# An antibody against the Fe65 PID domain

Our target is the PID domain of the Fe65 homolog from Caenorhabditis elegans. The site we are looking at spans several strands, their neighbouring loops and a short stretch of helix, with tryptophans in one part and a group of arginines in another.

Here is the target: VRFAVRSLGWTDISEDELTAEKSSRAVNRAIVDLTTRSDIDSIPKWGDGRELIMELDDNELALLDPDSMNVIHSERIQAIRVWGVGRDNGRDFAYVSRDRGTRRFMCHVFRCDTSAKTIANTLRDIC

And here is the starting antibody Fv: VH: EVQLVQSGAEVKKPGASVKVSCKASGYTFTHYNMHWVRQAPGQGLEWIGYINPYSGRITYARKFQGRVTMTADTSTSTVYMELSSLRSEDTAVYYCARSIRVSSNELAYWGQGTLVTVSS VL: DVQVTQSPSSLSASVGDRVTITCRSSQSLLDYDGVNYLSWYLHKPGKAPQLLIYEASNRASGVPDRFSGSGSGTDFTLTISSLQPEDFATYYCQQSYDGPFTFGQGTKVEIK

The predicted pose of the binder on its target:
Amino acid sequence: VRFAVRSLGWTDISEDELTAEKSSRAVNRAIVDLTTRSDIDSIPKWGDGRELIMELDDNELALLDPDSMNVIHSERIQAIRVWGVGRDNGRDFAYVSRDRGTRRFMCHVFRCDTSAKTIANTLRDIC
Amino acid sequence: EVQLVQSGAEVKKPGASVKVSCKASGYTFTHYNMHWVRQAPGQGLEWIGYINPYSGRITYARKFQGRVTMTADTSTSTVYMELSSLRSEDTAVYYCARSIRVSSNELAYWGQGTLVTVSS
Amino acid sequence: DVQVTQSPSSLSASVGDRVTITCRSSQSLLDYDGVNYLSWYLHKPGKAPQLLIYEASNRASGVPDRFSGSGSGTDFTLTISSLQPEDFATYYCQQSYDGPFTFGQGTKVEIK
Repeated sequence: VRFAVRSLGWTDISEDELTAEKSSRAVNRAIVDLTTRSDIDSIPKWGDGRELIMELDDNELALLDPDSMNVIHSERIQAIRVWGVGRDNGRDFAYVSRDRGTRRFMCHVFRCDTSAKTIANTLRDIC
Repeated sequence: EVQLVQSGAEVKKPGASVKVSCKASGYTFTHYNMHWVRQAPGQGLEWIGYINPYSGRITYARKFQGRVTMTADTSTSTVYMELSSLRSEDTAVYYCARSIRVSSNELAYWGQGTLVTVSS
Repeated sequence: DVQVTQSPSSLSASVGDRVTITCRSSQSLLDYDGVNYLSWYLHKPGKAPQLLIYEASNRASGVPDRFSGSGSGTDFTLTISSLQPEDFATYYCQQSYDGPFTFGQGTKVEIK
């Protein structure tokens, strides 16, 4: 399944916020932080903020360059610790995984062309 | 078409510094850490460190802390490794290497290697 | 830092032999995603290292199926089911669980 998205960047999340009690708030704080920043052009983003294809299958979440179809970022579904939809904007989607370079948990935030709930439901159904 | 092309061989005297370049092409440069690995004659592979070209974040093996500096130039898609206070034991082939996938650190793409010879 | 140690340091074998190399980690390389962050490389003099196995058991693209990896946690094995003349090389494990990403000391496979 494929979705049109734009990366809004990523930010650190402390592992102790990734409990069932705290994770929804932490994910939504990350979404707010990355959707309201005045320096958005300077924030690192997959595809430099251009439209990408997010592809989900049983095993992987992949970000594809729509012109070349090259994979520019990928996650195994089992590596996605949590995900969520923006409380303020139903087109904002985020997921959290451990960065393999630093071992820090990173929240990756996207703005979707359609409802982010569709992406979240697809992930839930795969899991 | 991922390619990592390193600068040419170097001959240095003890006490000098060397700066090896690694120019990347065929992928989005800032999305992958770049690692440096060396092999001295008769020795095994030795991990030196990596740099995240986006953030500039680095990690060095303890042995090289204080003598190595890694930098990245995103405008030319090039990483550099500088090793100072060279000794004869630093004679080695130096490799840059990139992971198999964006989200991992298993080194599938390697530069051709740069021989650095330290002799008086 | 996480350390990995290989055994044996060297071995001699004939073409067609089954070869087994072990790698032991100072801590578990298994993470919450169910993955063991351990890789195996082949290295020949004058050439760049070649990734053989990643995530303990996944064969890299283009690597012959005589190479296989197994193990979990702290103990890992690379197996060459039928040694070929081109397999004369030094083999290294590397952990990618936590930086610094350290290599084992290597295992030199020599043909008798």

Numbering is sequential along each chain. Antibody residues carry the label VH or VL, and all others belong to the target. Every structure and effect we discuss is a model's prediction, untested by experiment. Each step is compared with the parent sequence, meaning the best design so far.

## The VH loops and the edge of VL

We begin with VH histidine 31 to serine, and predicted binding is greatly improved. In CDR-H1, the histidine rests against target Trp46 and Ile72, whereas the serine hydrogen-bonds to the backbone of Val71. A small hydroxyl side chain probably fits closer to this backbone than a ring can. This becomes the parent sequence.

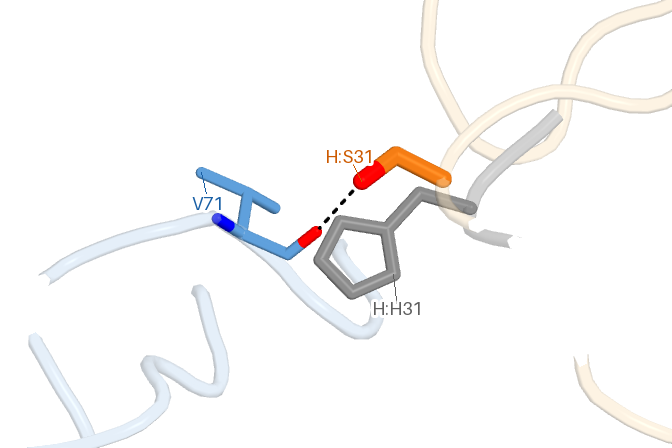
VH histidine 31 to serine beside target Val71, with the old binder laid onto the new pose, the old side chain gray, the new one orange and the target blue. Dashes in these pictures mark polar contacts in a single prediction; the description keeps to bonds found in a majority of the models.

Next come VH arginine 57 to histidine and VH serine 103 to glutamate. Predicted binding is essentially unchanged. In CDR-H2 a salt bridge to target Asp99 disappears, and in CDR-H3 hydrogen bonds to His73 and the Ser74 backbone give way to packing against Ser74. The contacts don't explain why this costs so little. Neither mutation is kept.

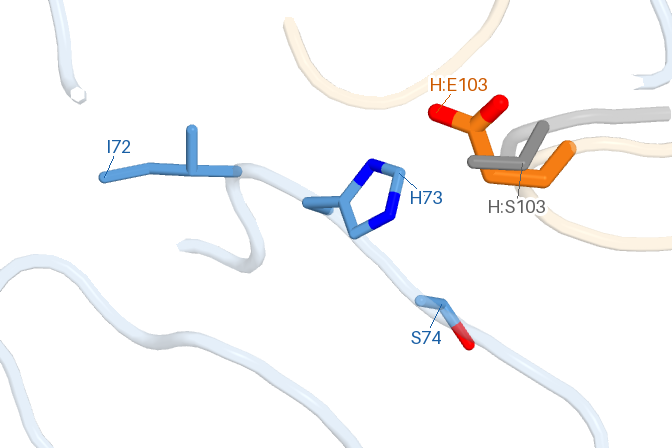
VH serine 103 to glutamate, with target Ile72, His73 and Ser74.

Changing VH serine 31 to glutamate gives a predicted loss. The glutamate still bonds to the target's Val71 backbone and adds packing against Asn70 and Val71, but VH Tyr54 leaves Ile72 and VH Ser103 loses its bond to Ser74. The longer, charged side chain may displace neighbouring loops, so serine stays.

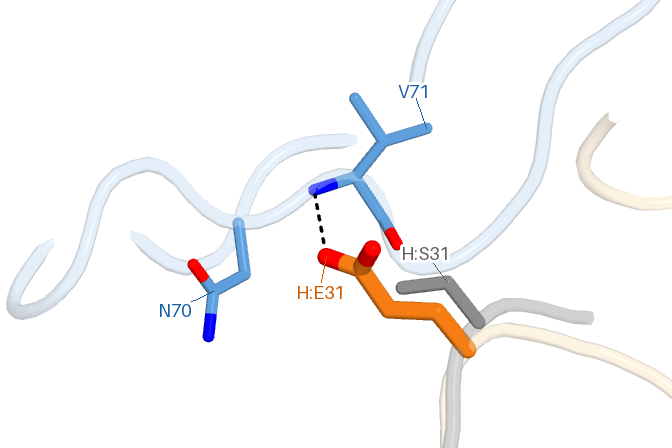
VH serine 31 to glutamate, with target Asn70 and Val71.

Now take VH tyrosine 50 to threonine with VL aspartate 98 to glutamate. The predicted effect is negative. In CDR-L3, either acid lies against target Arg103, while in CDR-H2 the threonine loses the tyrosine's contact with Gly101. The missing ring could matter, but this step cannot separate the mutations, and both are dropped.

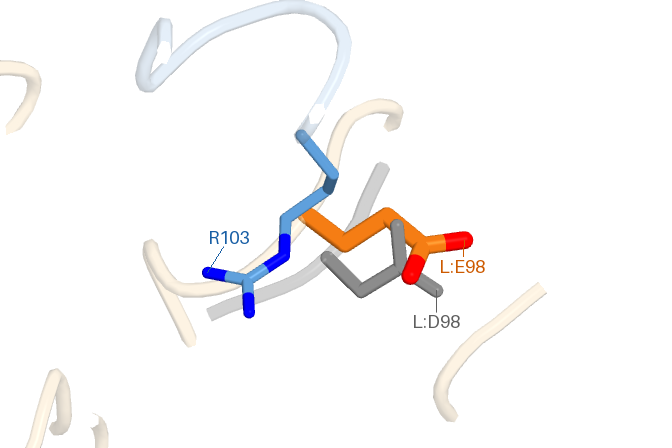
VL aspartate 98 to glutamate, with target Arg103.

## CDR-H2 and the target's tryptophans

With VH serine 55 to leucine, we see a slight predicted gain. The serine has no lasting contact, while the leucine reaches target Trp10 and Trp46. A branched hydrocarbon suits those broad aromatic surfaces, which plausibly explains the gain. The leucine is carried forward.

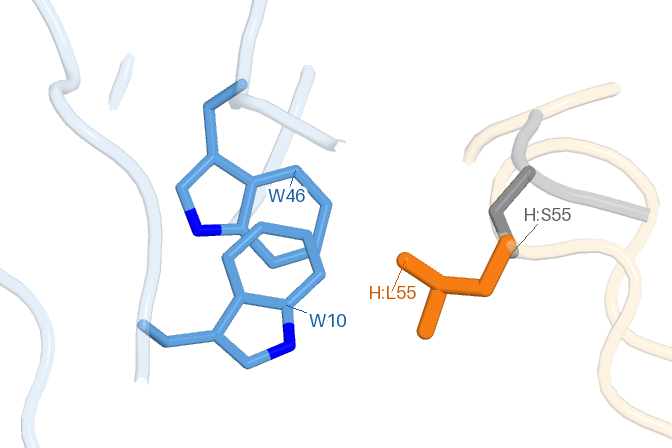
VH serine 55 to leucine, with target Trp10 and Trp46.

The next step pairs VH tyrosine 54 to glutamate with VL tyrosine 37 to glutamate, and predicted binding is sharply reduced. In the parent sequence, VH Tyr54 lies against target Trp46 and Ile72 and bonds to the Gly47 backbone, while VL Tyr37, in CDR-L1, leans on Arg100. The variant cannot be placed reliably, so we can only infer that acids are poor substitutes for one or both rings. Both tyrosines stay.

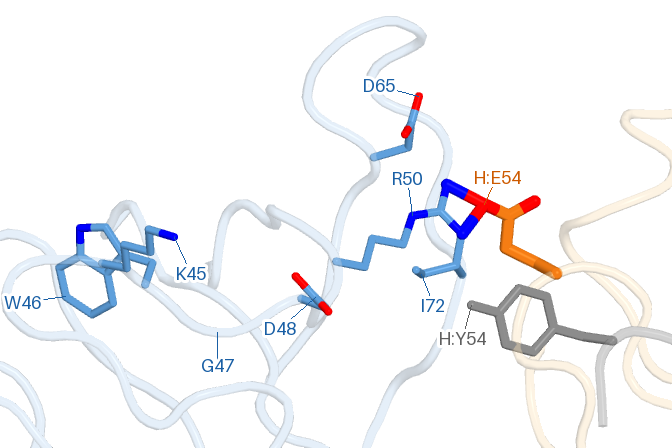
VH tyrosine 54 to glutamate, with target residues including Trp46, Gly47 and Ile72.

What about VH tyrosine 54 to phenylalanine? Predicted binding is about the same. The ring still meets target Trp46, although the Gly47 hydrogen bond and the Ile72 contact go. That suggests the hydroxyl is dispensable. The parent sequence stands.

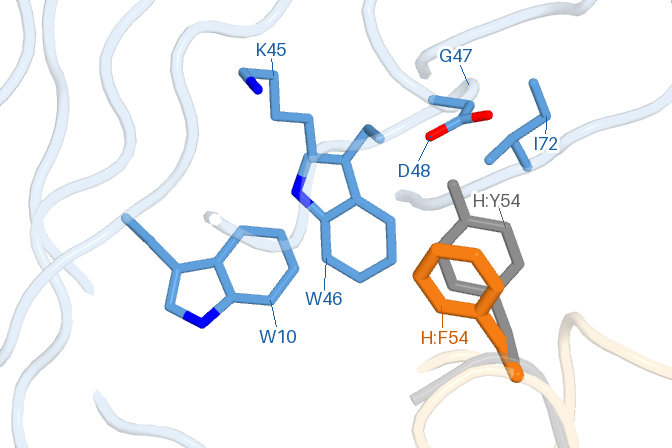
VH tyrosine 54 to phenylalanine, with target residues including Trp10, Trp46 and Gly47.

## Along the target's strand and among its arginines

Combining VH threonine 28 to asparagine with VH valine 102 to proline has a roughly neutral predicted effect. In CDR-H1, asparagine touches and hydrogen-bonds to target Asn70 just as threonine does. In CDR-H3, proline gives up the valine's packing against His73 and only grazes Val71 and Ser74. The pair is not retained.

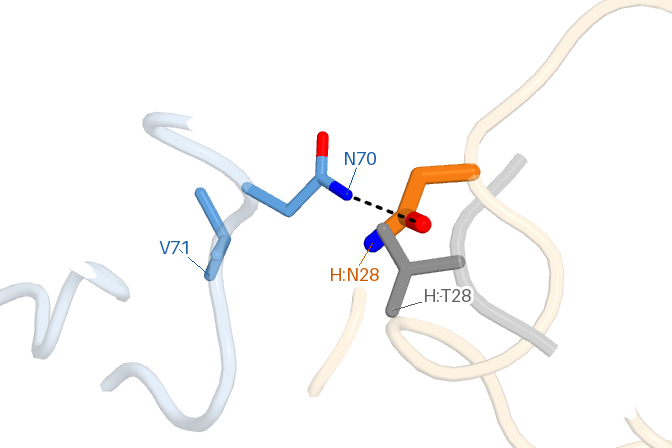
VH threonine 28 to asparagine, with target Asn70 and Val71.

In CDR-L1, VL aspartate 31 to tyrosine and VL aspartate 33 to asparagine bring a large predicted loss. In the parent sequence, VL Asp31 forms salt bridges with target Arg98, Arg100 and Arg103, and VL Asp33 contacts Gln78. The variant's modelled position is too uncertain to interpret. Removing negative charge beside those arginines is a likely cause, though neither mutation is tested alone. We keep both aspartates.

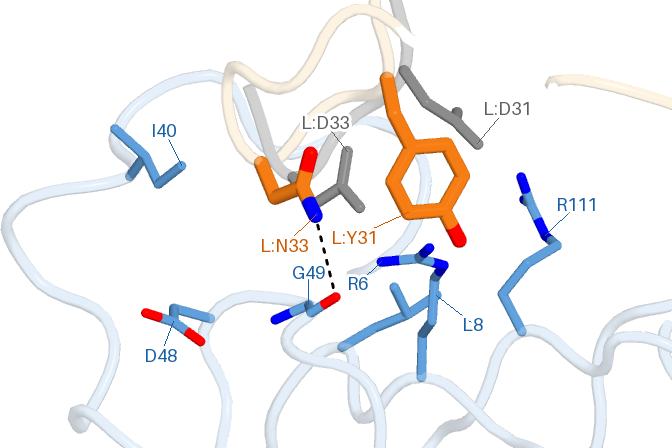
VL aspartate 31 to tyrosine and VL aspartate 33 to asparagine, with the old binder laid onto the new pose and target residues including Arg6, Leu8 and Arg111.

Back in CDR-H3, we have VH arginine 101 to glutamine and VH serine 103 to tyrosine. The predicted effect is strongly negative. The arginine sits near the like charge of target Arg76, whereas the glutamine bonds to Arg100. The tyrosine replaces the serine's bond to the Ser74 backbone with contacts including Trp46, Ile72 and His73. Meanwhile, VH Arg57 loses its salt bridge to Asp99, and VL Asp31 its bridge to Arg100. The new contacts may come at the price of shifting the wider interface, and the pair is set aside.

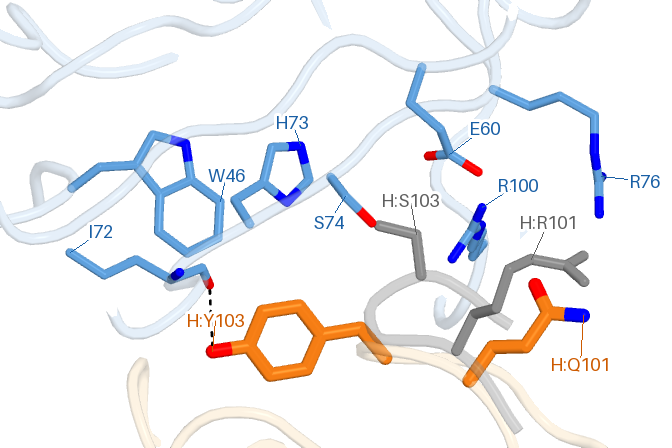
VH arginine 101 to glutamine and VH serine 103 to tyrosine, with target residues including Trp46, His73, Arg76 and Arg100.

On its own, VH arginine 101 to threonine leaves predicted binding about unchanged. The threonine makes no stable contact, so relief from repulsion by target Arg76 may offset the lost packing there. The arginine stays but seems replaceable, which hints that the bulky tyrosine is the greater problem in the previous step.

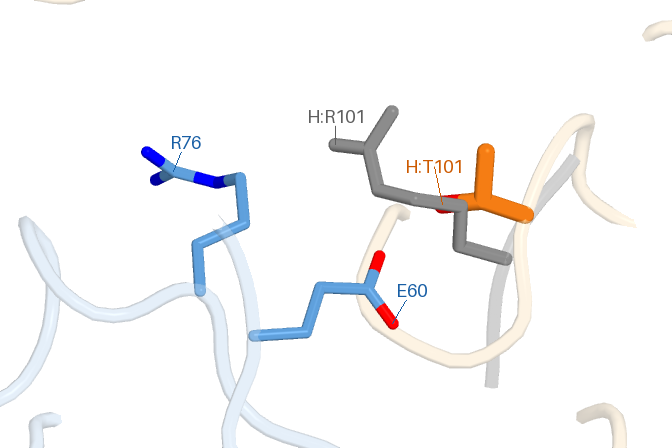
VH arginine 101 to threonine, with target Glu60 and Arg76.

## CDR-H3 and its neighbouring loops

Now VH tyrosine 54 to phenylalanine returns alongside VH serine 103 to asparagine, and predicted binding is slightly improved. The phenylalanine keeps target Trp46 and exchanges Ile72 and Gly47 for Trp10. Where serine bonds to the Ser74 backbone, asparagine bonds to Glu75 and the backbones of Arg98 and Arg100. Since phenylalanine alone is neutral, the gain probably involves the amide, which can both donate and accept hydrogen bonds. Both mutations enter the parent sequence.

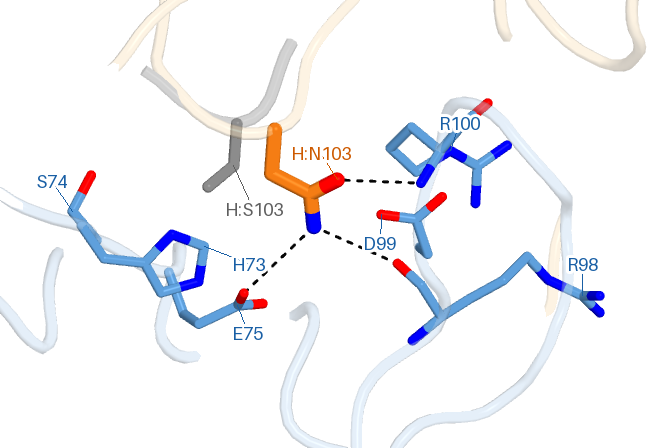
VH serine 103 to asparagine, with target residues including Ser74, Glu75, Arg98 and Arg100.

For VH valine 102 to tyrosine, there is no clear predicted change. The ring keeps the contact with target His73 and adds Trp46, while VH Asn103 loses its bond to Glu75. These effects may cancel, and valine remains.

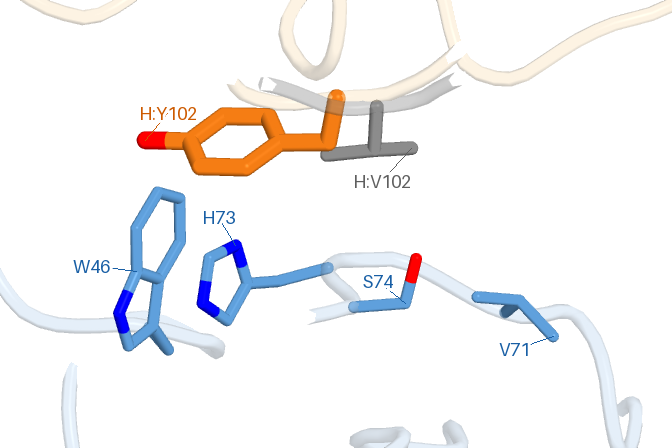
VH valine 102 to tyrosine, with target Trp46, Val71, His73 and Ser74.

Together, VH threonine 28 to asparagine and VH phenylalanine 54 to tyrosine have a slightly positive predicted effect. The asparagine settles against target Asn70, which the threonine here only brushes. The tyrosine leaves Trp10, keeps Trp46, and recovers Ile72 and the Gly47 backbone bond. Either mutation could contribute, and both are carried forward.

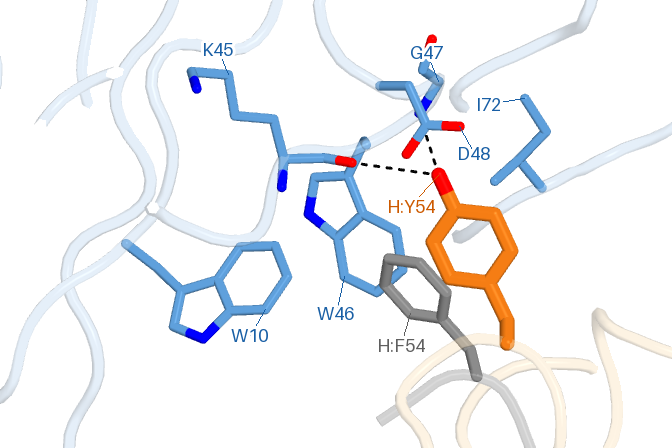
VH phenylalanine 54 to tyrosine, with target residues including Trp46, Gly47 and Ile72.

After VH valine 102 to glutamine, predicted binding is much the same. Valine touches target Val71 and His73 and bonds through its backbone to Ser74; glutamine offers just a hydrogen bond to Ser74. The position appears tolerant, and the parent sequence stands.

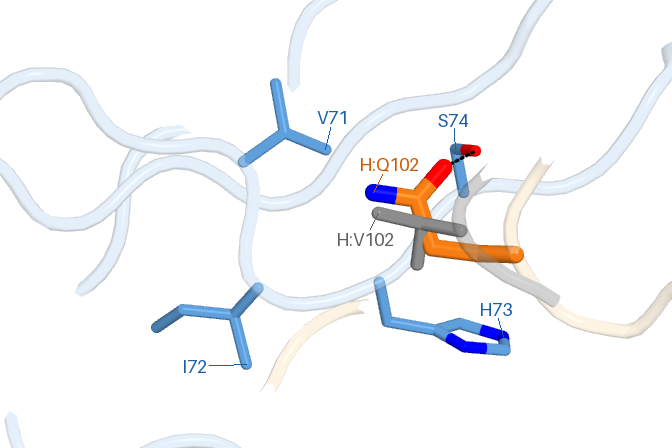
VH valine 102 to glutamine, with target Val71, Ile72, His73 and Ser74.

## The surface under CDR-H2 and CDR-H1

Changing VH leucine 55 to threonine reduces predicted binding. Leucine's contacts with target Trp10 and Trp46 vanish, and neighbouring VH Tyr54 lets go of Trp46 and Gly47. Like serine, threonine is probably too short and polar for this patch, so leucine stays.

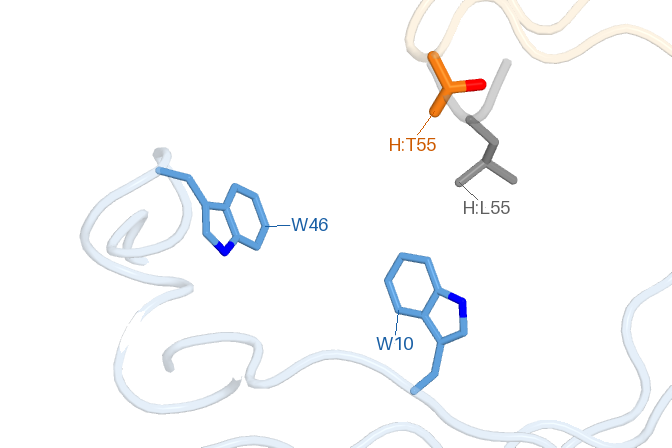
VH leucine 55 to threonine, with target Trp10 and Trp46.

With VH serine 31 to valine, the result is a predicted loss. Valine touches target Ile72 but has no hydroxyl to bond to the Val71 backbone. Taken with histidine and glutamate, this suggests that the position needs both small size and hydrogen bonding. Serine is kept.

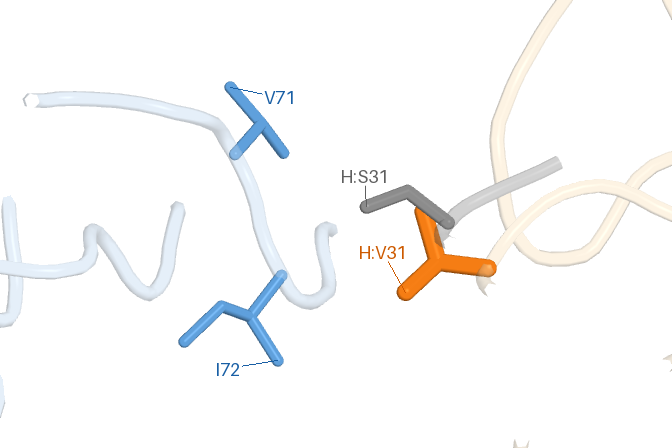
VH serine 31 to valine, with target Val71 and Ile72.

## The interface as a whole

The best design in the series is this: VH: EVQLVQSGAEVKKPGASVKVSCKASGYNFTSYNMHWVRQAPGQGLEWIGYINPYLGRITYARKFQGRVTMTADTSTSTVYMELSSLRSEDTAVYYCARSIRVNSNELAYWGQGTLVTVSS VL: DVQVTQSPSSLSASVGDRVTITCRSSQSLLDYDGVNYLSWYLHKPGKAPQLLIYEASNRASGVPDRFSGSGSGTDFTLTISSLQPEDFATYYCQQSYDGPFTFGQGTKVEIK

It differs from the start at VH Asn28, VH Ser31, VH Leu55 and VH Asn103. Its predicted binding is greatly improved, and its interface is modelled with confidence.

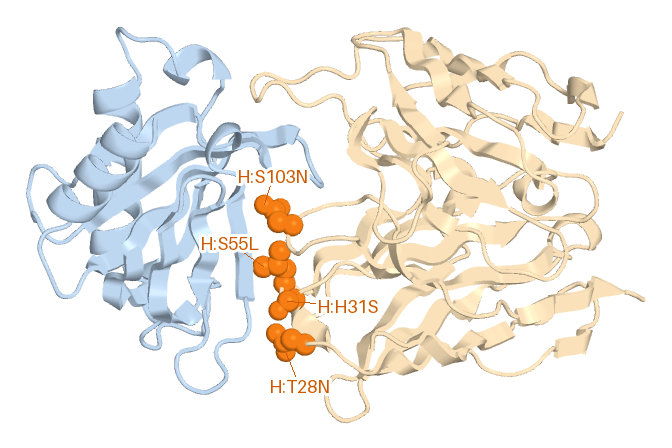
The whole final complex, with the target pale blue, the binder pale orange and side chains that differ from the start as orange spheres.

So what does this target want? The predictions favor a small hydrogen-bonding side chain at VH 31, facing the target's Val71 backbone. Over the tryptophans, they favor an aromatic ring at VH 54 and a hydrophobic side chain with leucine's reach at VH 55. Asparagine appears modestly helpful at VH 103, while VH 28, 101 and 102 allow some variety. Around the target's arginines, the best model retains acidic VL Asp31 and VL Glu55, together with the rings of VL Tyr32, VL Tyr37 and VL Tyr97, though none of these is varied alone.

The predictions disfavor histidine, glutamate or valine at VH 31, and short polar residues at VH 55. With less certainty, because the mutations come in pairs, they also argue against replacing interface tyrosines with acids, removing the negative charge of CDR-L1, or putting a bulky ring at VH 103.